# A helical minibinder against a MarR-type protein

The target is an HTH marR-type domain-containing protein from Bacillales, and the sequence shown may be just one domain of it.

Target sequence: MHLLCKEMNTAFEAQLKTSFTKVEILYHIHHRQELSQLELQHLLVLDGAAVTRHLKRLEEEGLIIRGKKEQDKRVTYIRLTESGIRELQVLSEQRQAFQDKLLREFADEEIVSLTNVLQRMSTNVKNM

The binding site is mostly helical and draws on both ends of the target chain. It mixes nonpolar residues, such as M8, F20, L118 and V125, with polar and charged ones, such as N9, E24, D108 and Q119.

The binder has 64 residues, arranged as two helices joined by a loop.

Starting binder sequence: MSDFELASILLAQAHILEHIAIAMGNDDDPPDSRQSKIRRKAERTANSLREAARELIERAEAAQ

Structure prediction before any mutation:
């Protein structure tokens, strides 16, 4: 299982020529339009220093901007720049090709069943 | 099995679901489509697994 995660990351990164974590961050911001740094920390299960380092690099690459809302200056929010959106669009065909390889011969019902089984395991662990 | 070992397993499972969710992310899919529903379910389950793993790690660290 740990080996499978390494193999999936290696295959993803070789095919898309970028880190899985970078795409994961951009993807989550894109689908939410805007995302707080705290929300991102929870999604990635990374400490604040690690998330800050990833965000700083993405900001230096021009892919995201960070700021504070006038309504609550204690919250750092994150949005994609136009370049960040284009980065995801450029990767879209490569992500689709990776999906076709990863999920080859899997029915949608199998993916749903896998998800349900893992959700049940999560519930059991929380009740330990 | 130790709490660290179990947390590692849950994080691996969450990682697999994250790959599936990102793979199924199609901007053209309607929000109520079957594909969008499967994607969101995988995302929610991955989040649930990560939360459970975080709790196990915290318990294991407190016991040291």
């Amino acid at each position: 299982m740990h080996l499978l995660c390494k193999e999936m990351n290696t295959a993803f990164e070789a095919q898309l020529k970028t880190s899985f974590t970078k795409v994961e961050i951009l993807y989550h911001i894109h689908h939410r339009q805007e995302l707080s740094q705290l929300e991102l920390q929870h999604l990635l299960v990374l400490d604040g220093a690690a998330v800050t380092r990833h965000l700083k690099r993405l900001e230096e690459e021009g892919l995201i901007i960070r700021g504070k809302k006038e309504q609550d200056k204690r919250v750092t929010y994150i949005r994609l720049t136009e370049s960040g959106i284009r980065e995801l669009q450029v990767l879209s065909e490569q992500r689709q090709a990776f999906q076709d390889k990863l999920l080859r011969e899997f029915a949608d019902e199998e993916i749903v069943s896998l998800t349900n089984v893992l959700q049940r395991m999560s519930t059991n662990v929380k009740n330990m | 099995m130790s709490d660290f070992e179990l947390a590692s397993i849950l994080l691996a499972q969450a990682h697999i679901l994250e790959h599936i969710a990102i793979a199924m992310g199609n901007d053209d899919d309607p929000p109520d489509s079957r594909q969008s529903k499967i994607r969101r379910k995988a995302e929610r389950t991955a989040n649930s697994l990560r939360e459970a793993a975080r709790e196990l790690i915290e318990r294991a660290e407190a016991a040291q």

All structures here are computed models, and the binding outcomes are predictions drawn from them, not measurements. Each design makes one change to the parent sequence, meaning the best sequence so far, and is compared with it. Changes always refer to binder positions.

## Helix 1 and the target's nonpolar surface

H19W is predicted to hurt binding badly. In the parent sequence, H19 lies against target M8, F12 and F20 and hydrogen-bonds to target N9. The tryptophan variant cannot be placed reliably on the target, so there are no new contacts to read. A reasonable inference is that its double ring is too large for this space.

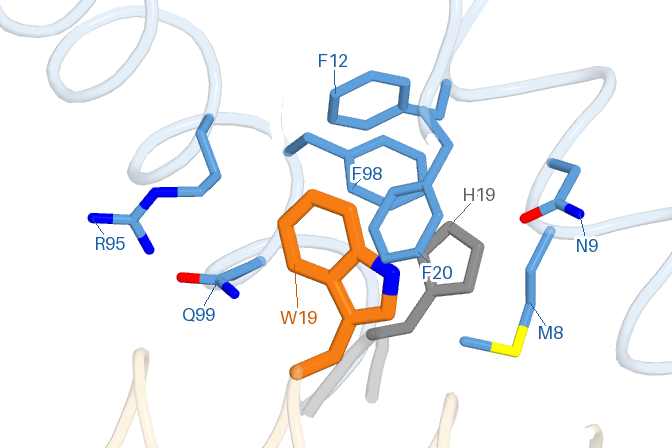
H19W near target M8, N9, F12 and F20, with the old side chain in gray, the new one in orange and target residues in blue. Here and below, any dashes link polar atoms that lie close in one sampled model; the text goes by what most predictions agree on, which may be fewer bonds.

Predicted binding strength for the L10F variant is lower than for the parent sequence. Leucine and phenylalanine both touch target M121 and V125, but the surroundings shift: binder L6 loses target V125 and M128, and binder A52 loses target K126, although binder I16 and M24 gain contacts. The larger ring may prop this end of the binder away from the target.

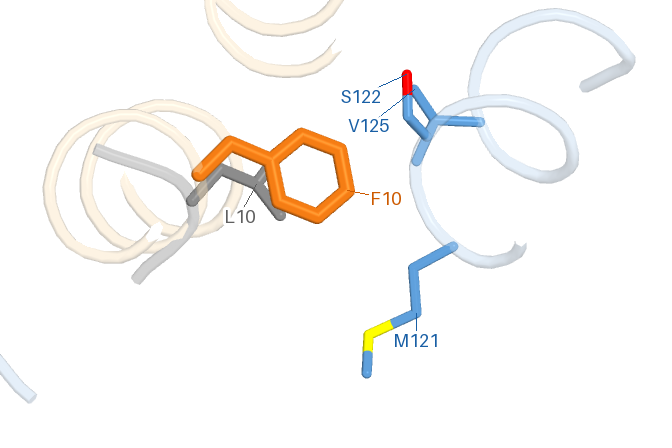
L10F beside target M121, S122 and V125.

Between the parent sequence and the H19T variant, the better predicted binder is the variant. Threonine gives up the hydrogen bond to target N9 and the contact with F12, keeps M8 and F20, and adds F98. Nearby, binder L17, I20 and I22 now reach target L114, L103 and F12, respectively. A smaller side chain probably lets the helix settle more snugly, which can be worth more than a hydrogen bond. H19T is carried forward.

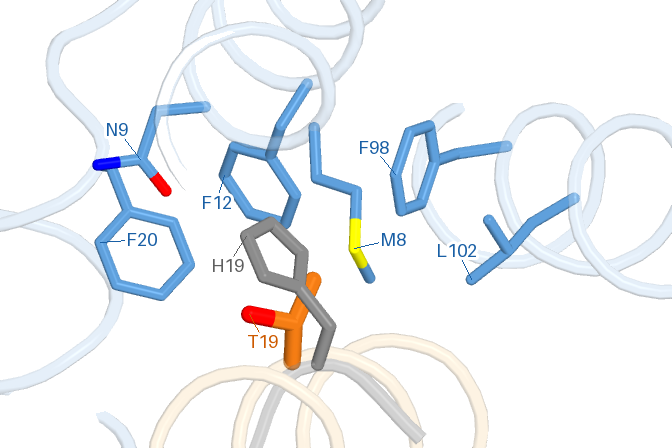
H19T among target M8, N9, F12, F20 and F98.

## Helix 2 along the target's C-terminal helix

With T45H, predicted binding moves sharply downward. Binder T45 rests against target T115, L118 and Q119. Histidine keeps T115 and Q119 and hydrogen-bonds to the latter, but loses L118, while binder S48 loses its own bond to target Q119. The ring seems to fit poorly where compact threonine can tuck between the helices.

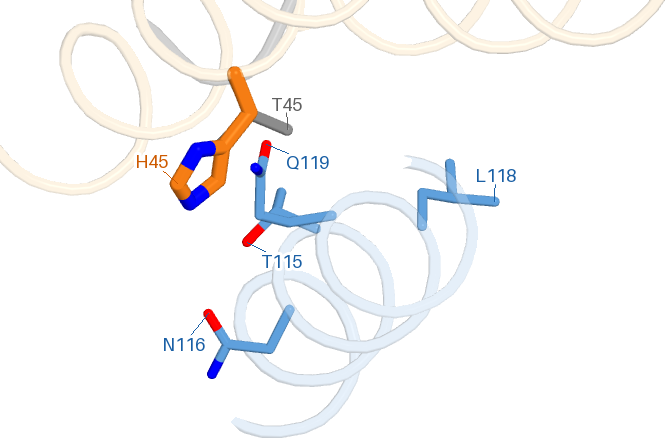
T45H beside target T115, L118 and Q119.

R34T is probably indistinguishable from the parent sequence in predicted binding. Threonine still touches target D108 but cannot form arginine's salt bridge to it, and elsewhere binder R54 gains a hydrogen bond to target H42. The salt bridge appears dispensable, as is common where water competes for charged groups. A tie leaves the parent sequence unchanged.

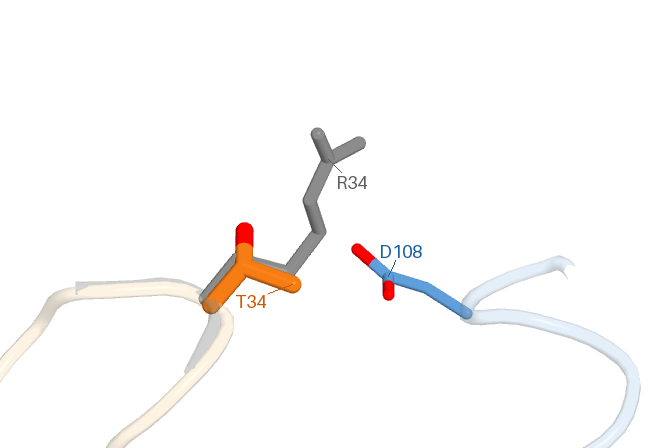
R34T next to target D108.

## The middle and end of helix 1

H15N seems, in the prediction, to hurt binding greatly. Binder H15 touches target C5 and F20 and hydrogen-bonds to N9. Asparagine preserves the C5 contact and the hydrogen bond but no longer reaches F20. More distant contacts made by binder D27, Q35 and R59 also disappear. The histidine ring may supply packing that a small amide cannot.

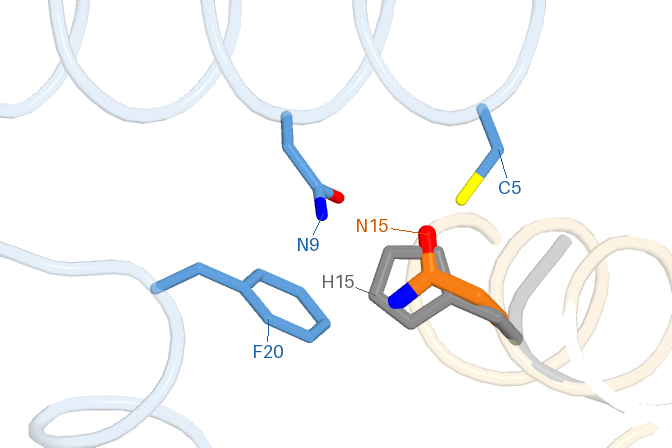
H15N with target C5, N9 and F20.

Modelled binding strength for the H15E variant is far below that of the parent sequence. Glutamate likewise keeps target C5 and the bond to N9 while losing F20, and binder D27 and Q35 again lose target H30 and Q99. Since a neutral and a charged replacement fare alike, loss of the ring is a likelier explanation than charge alone.

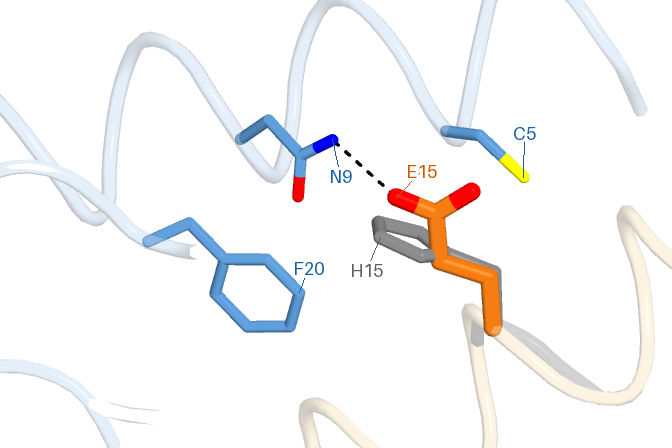
H15E with target C5, N9 and F20.

Of the parent sequence and the T19V variant, neither is predicted to be the better binder. Valine has nearly the shape of threonine, with a methyl in place of the hydroxyl, and touches the same target residues: M8, F20 and F98. This suggests that size and shape matter here more than the hydroxyl does. T19 stays.

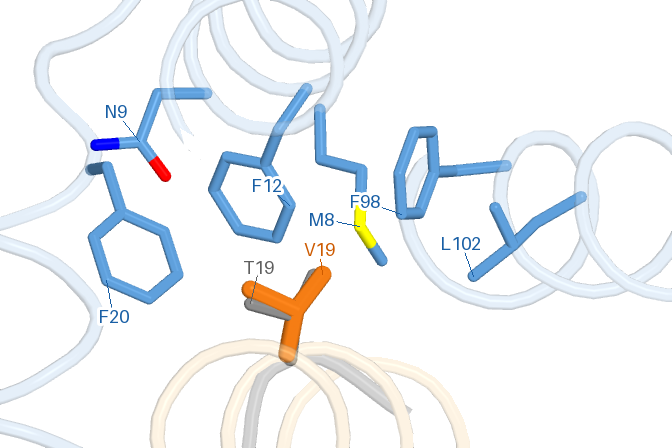
T19V among target M8, F20 and F98.

For A23H, the predicted direction of binding is steeply downward. Binder A23 sits against target F98 and Q99, whereas the histidine variant yields no trustworthy model of the complex. Alanine already reaches the target with only a methyl group, so there is probably no room for a ring.

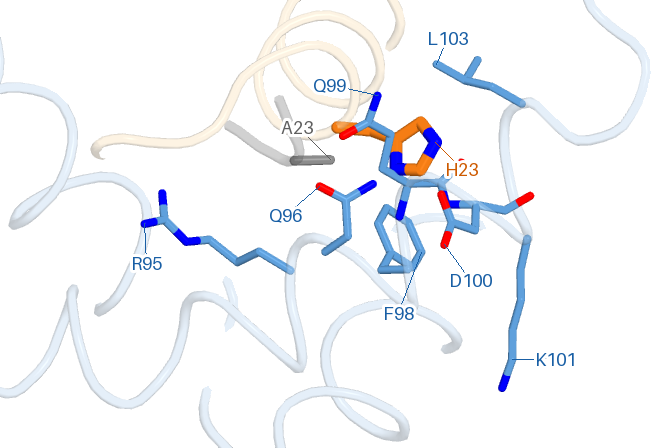
A23H, laid onto the parent sequence's pose, near target R95, F98 and Q99.

## The patch around target E24 and Y27

R50N is expected to bind about as well as the parent sequence. On helix 2, R50 touches target L43 and V45 and hydrogen-bonds to the L43 backbone. The shorter asparagine keeps only V45, while binder R39 gains a contact with target H31. Arginine's reach to L43 apparently adds little in this setting, and the change is not kept.

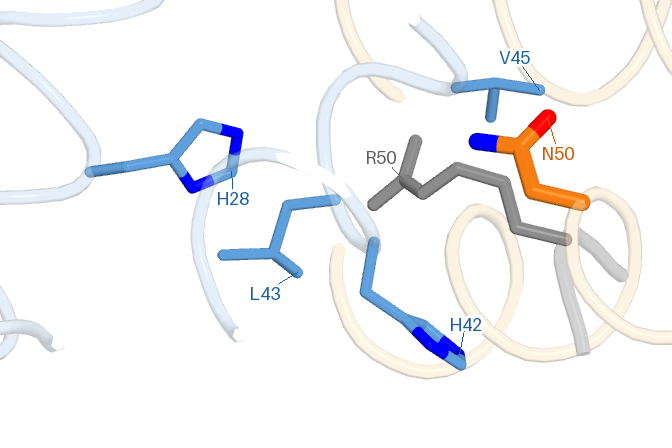
R50N near target H42, L43 and V45.

E18M is predicted to help binding. On helix 1, E18 hydrogen-bonds to target H28 but holds its negative charge close to target E24. Methionine instead lies against target E24, Y27 and H28, and binder R50 now forms a salt bridge with E24. Relief of repulsion and added packing plausibly outweigh the losses, which include the hydrogen bond from binder H15 to target N9. E18M joins the parent sequence.

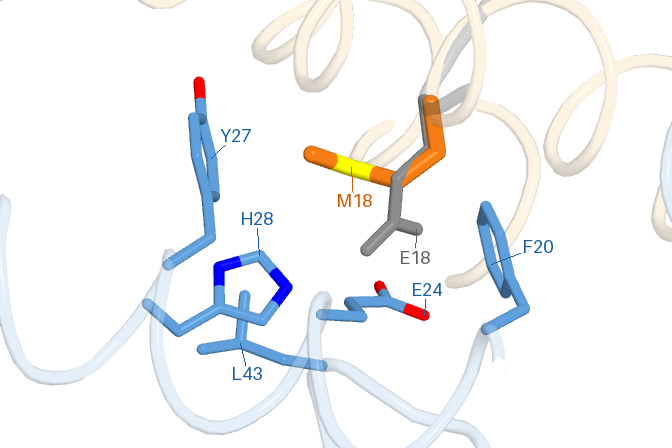
E18M beside target E24, Y27 and H28.

Set against the parent sequence, the G25D variant is by far the better predicted binder. In the binder's loop, G25 offers only a backbone hydrogen bond to target R95. Aspartate keeps that bond, contacts target Y27 and H31, and hydrogen-bonds to H31. Binder M18 also gains target F20. A short hydrogen-bond acceptor suits the neighboring histidine, and replacing glycine may also make the loop less floppy. G25D is carried forward.

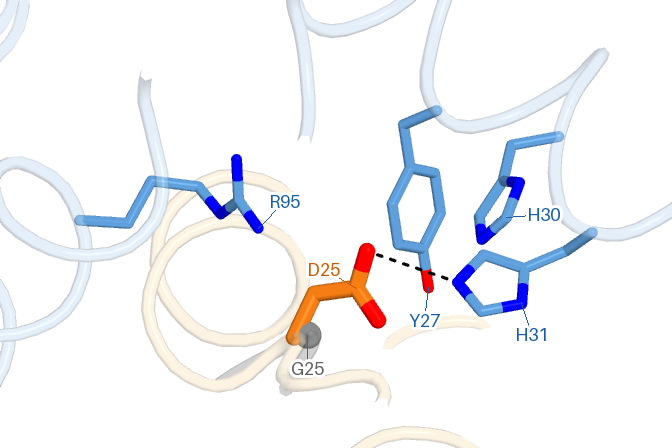
G25D near target Y27, H31 and R95.

## Around the rim of the interface

S48D moves predicted binding in neither direction. On helix 2, S48 hydrogen-bonds to target Q119 and S122. Aspartate keeps the bond to Q119 and a backbone bond with S122 but loses the side-chain bond to S122, while binder T45 gains a bond to target Q119. This polar network seems able to rearrange at little cost. S48 stays.

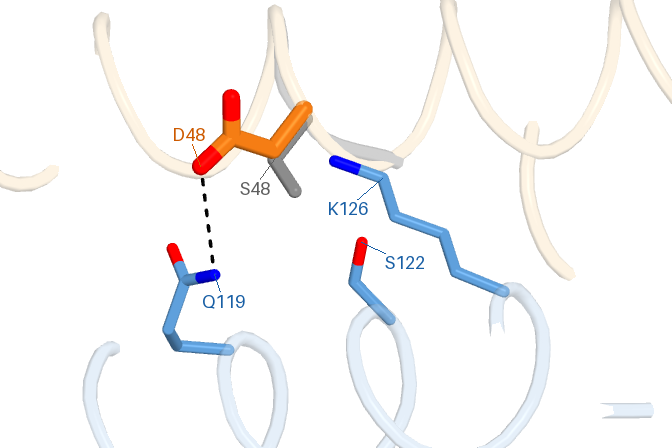
S48D beside target Q119, S122 and K126.

A12D probably cannot be told apart from the parent sequence in computed binding. On helix 1, A12 only grazes target M1 and C5. Aspartate contacts target H2 and C5 and hydrogen-bonds to H2. The new bond may merely repay the cost of taking water away from a carboxylate, and A12 is retained.

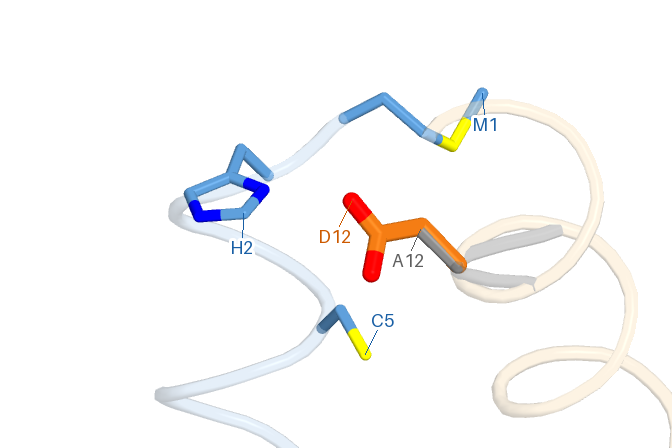
A12D near target M1, H2 and C5.

D27P seems not to matter for predicted binding. The loop residue D27 hydrogen-bonds to target H30, whereas proline touches target S92. One modest interaction appears to replace another, and the parent sequence keeps D27.

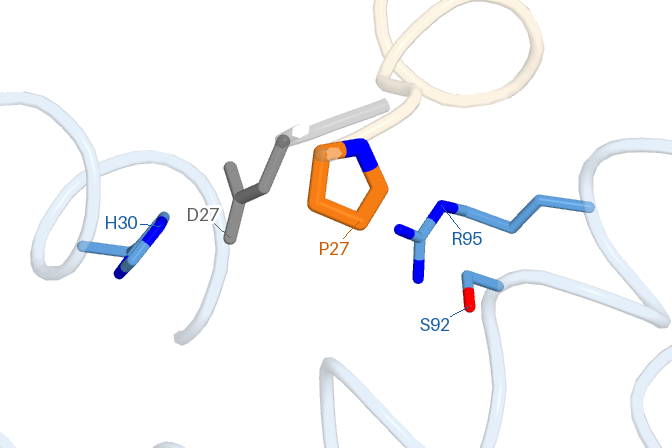
D27P near target H30, S92 and R95.

Expected binding strength for the K41Y variant is level with the parent sequence. On helix 2, K41 leans on target T115. Tyrosine keeps that contact and also touches and hydrogen-bonds to target N116, while target Q119 trades its bond with binder S48 for one with binder T45. The contacts do not explain why the additions bring no benefit. K41 stays.

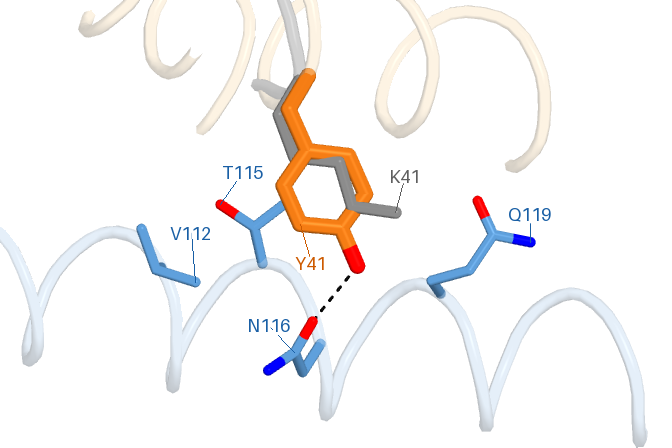
K41Y beside target T115, N116 and Q119.

## Helix 2 opposite target R32 and E24

Of the parent sequence and the E43M variant, the parent sequence is the better predicted binder. Binder E43 forms a salt bridge with target R32, and it both touches and hydrogen-bonds to target Y27. Methionine retains only the nonpolar contact with Y27. Among other shifts, binder M18 loses target F20 and Y27. Unlike the glutamate once at position 18, this one faces an opposite charge, which probably explains why the same substitution fares differently.

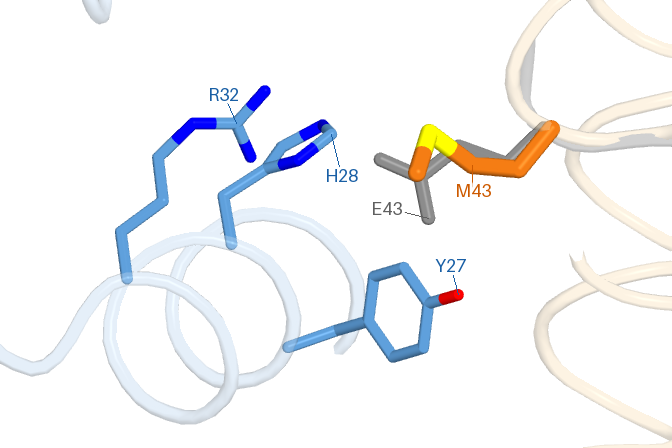
E43M near target Y27, H28 and R32.

R50E sends predicted binding downward. In the current parent sequence, R50 forms a salt bridge with target E24, hydrogen-bonds to the L43 backbone and touches V45. Glutamate keeps only V45, and binder L11, Q13 and M18 also lose contacts. Repulsion from target E24 is a plausible cause, since neutral asparagine is tolerated here. However, R50N is judged against a parent sequence without this salt bridge, so losing the bridge and adding a negative charge cannot be separated.

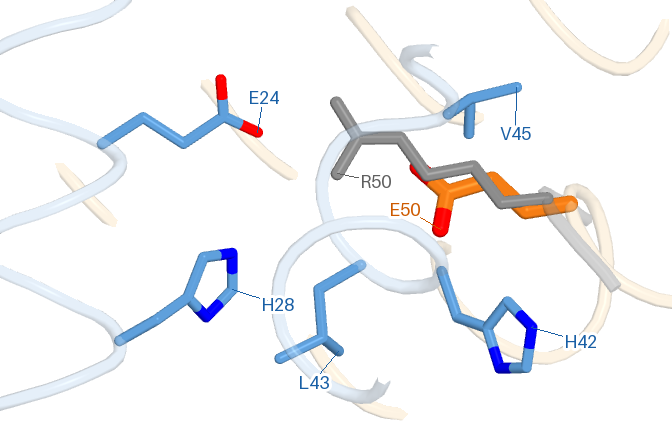
R50E near target E24, L43 and V45.

## The whole interface

The best design overall carries H19T, E18M and G25D, and it is predicted to bind far better than the starting sequence, with a confidently modelled interface.

Final binder sequence: MSDFELASILLAQAHILMTIAIAMDNDDDPPDSRQSKIRRKAERTANSLREAARELIERAEAAQ

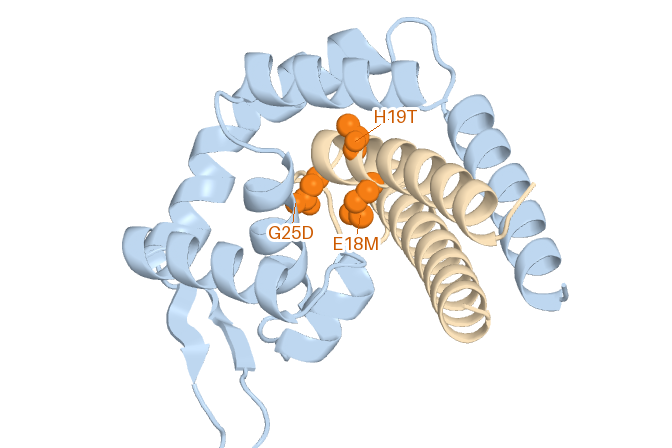
The final complex, with the target in pale blue, the binder in pale orange and the side chains from E18M, H19T and G25D as orange spheres.

The predictions favor a binder that lays a closely fitting, largely nonpolar helix 1 against this target. Binder L6, L10, I16, L17 and I22 form much of that surface, with leucine preferred over phenylalanine at position 10. Position 19 is best served by compact threonine or valine against target M8, F20 and F98, and position 15 by histidine reaching target F20. On helix 2, compact threonine suits position 45, beside target L118.

Around target Y27, the predictions favor side chains matched to their neighbors: uncharged methionine at binder position 18 beside target E24, aspartate at position 25 bonding to target H31, and glutamate at position 43 paired with target R32. Binder positions 12, 27, 34, 41 and 48 tolerate the substitutions tried without gaining from them. What the predictions disfavor is a bulky ring at binder position 10, 19, 23 or 45, loss of the ring at position 15, and a negative charge facing target E24 from position 18 or 50.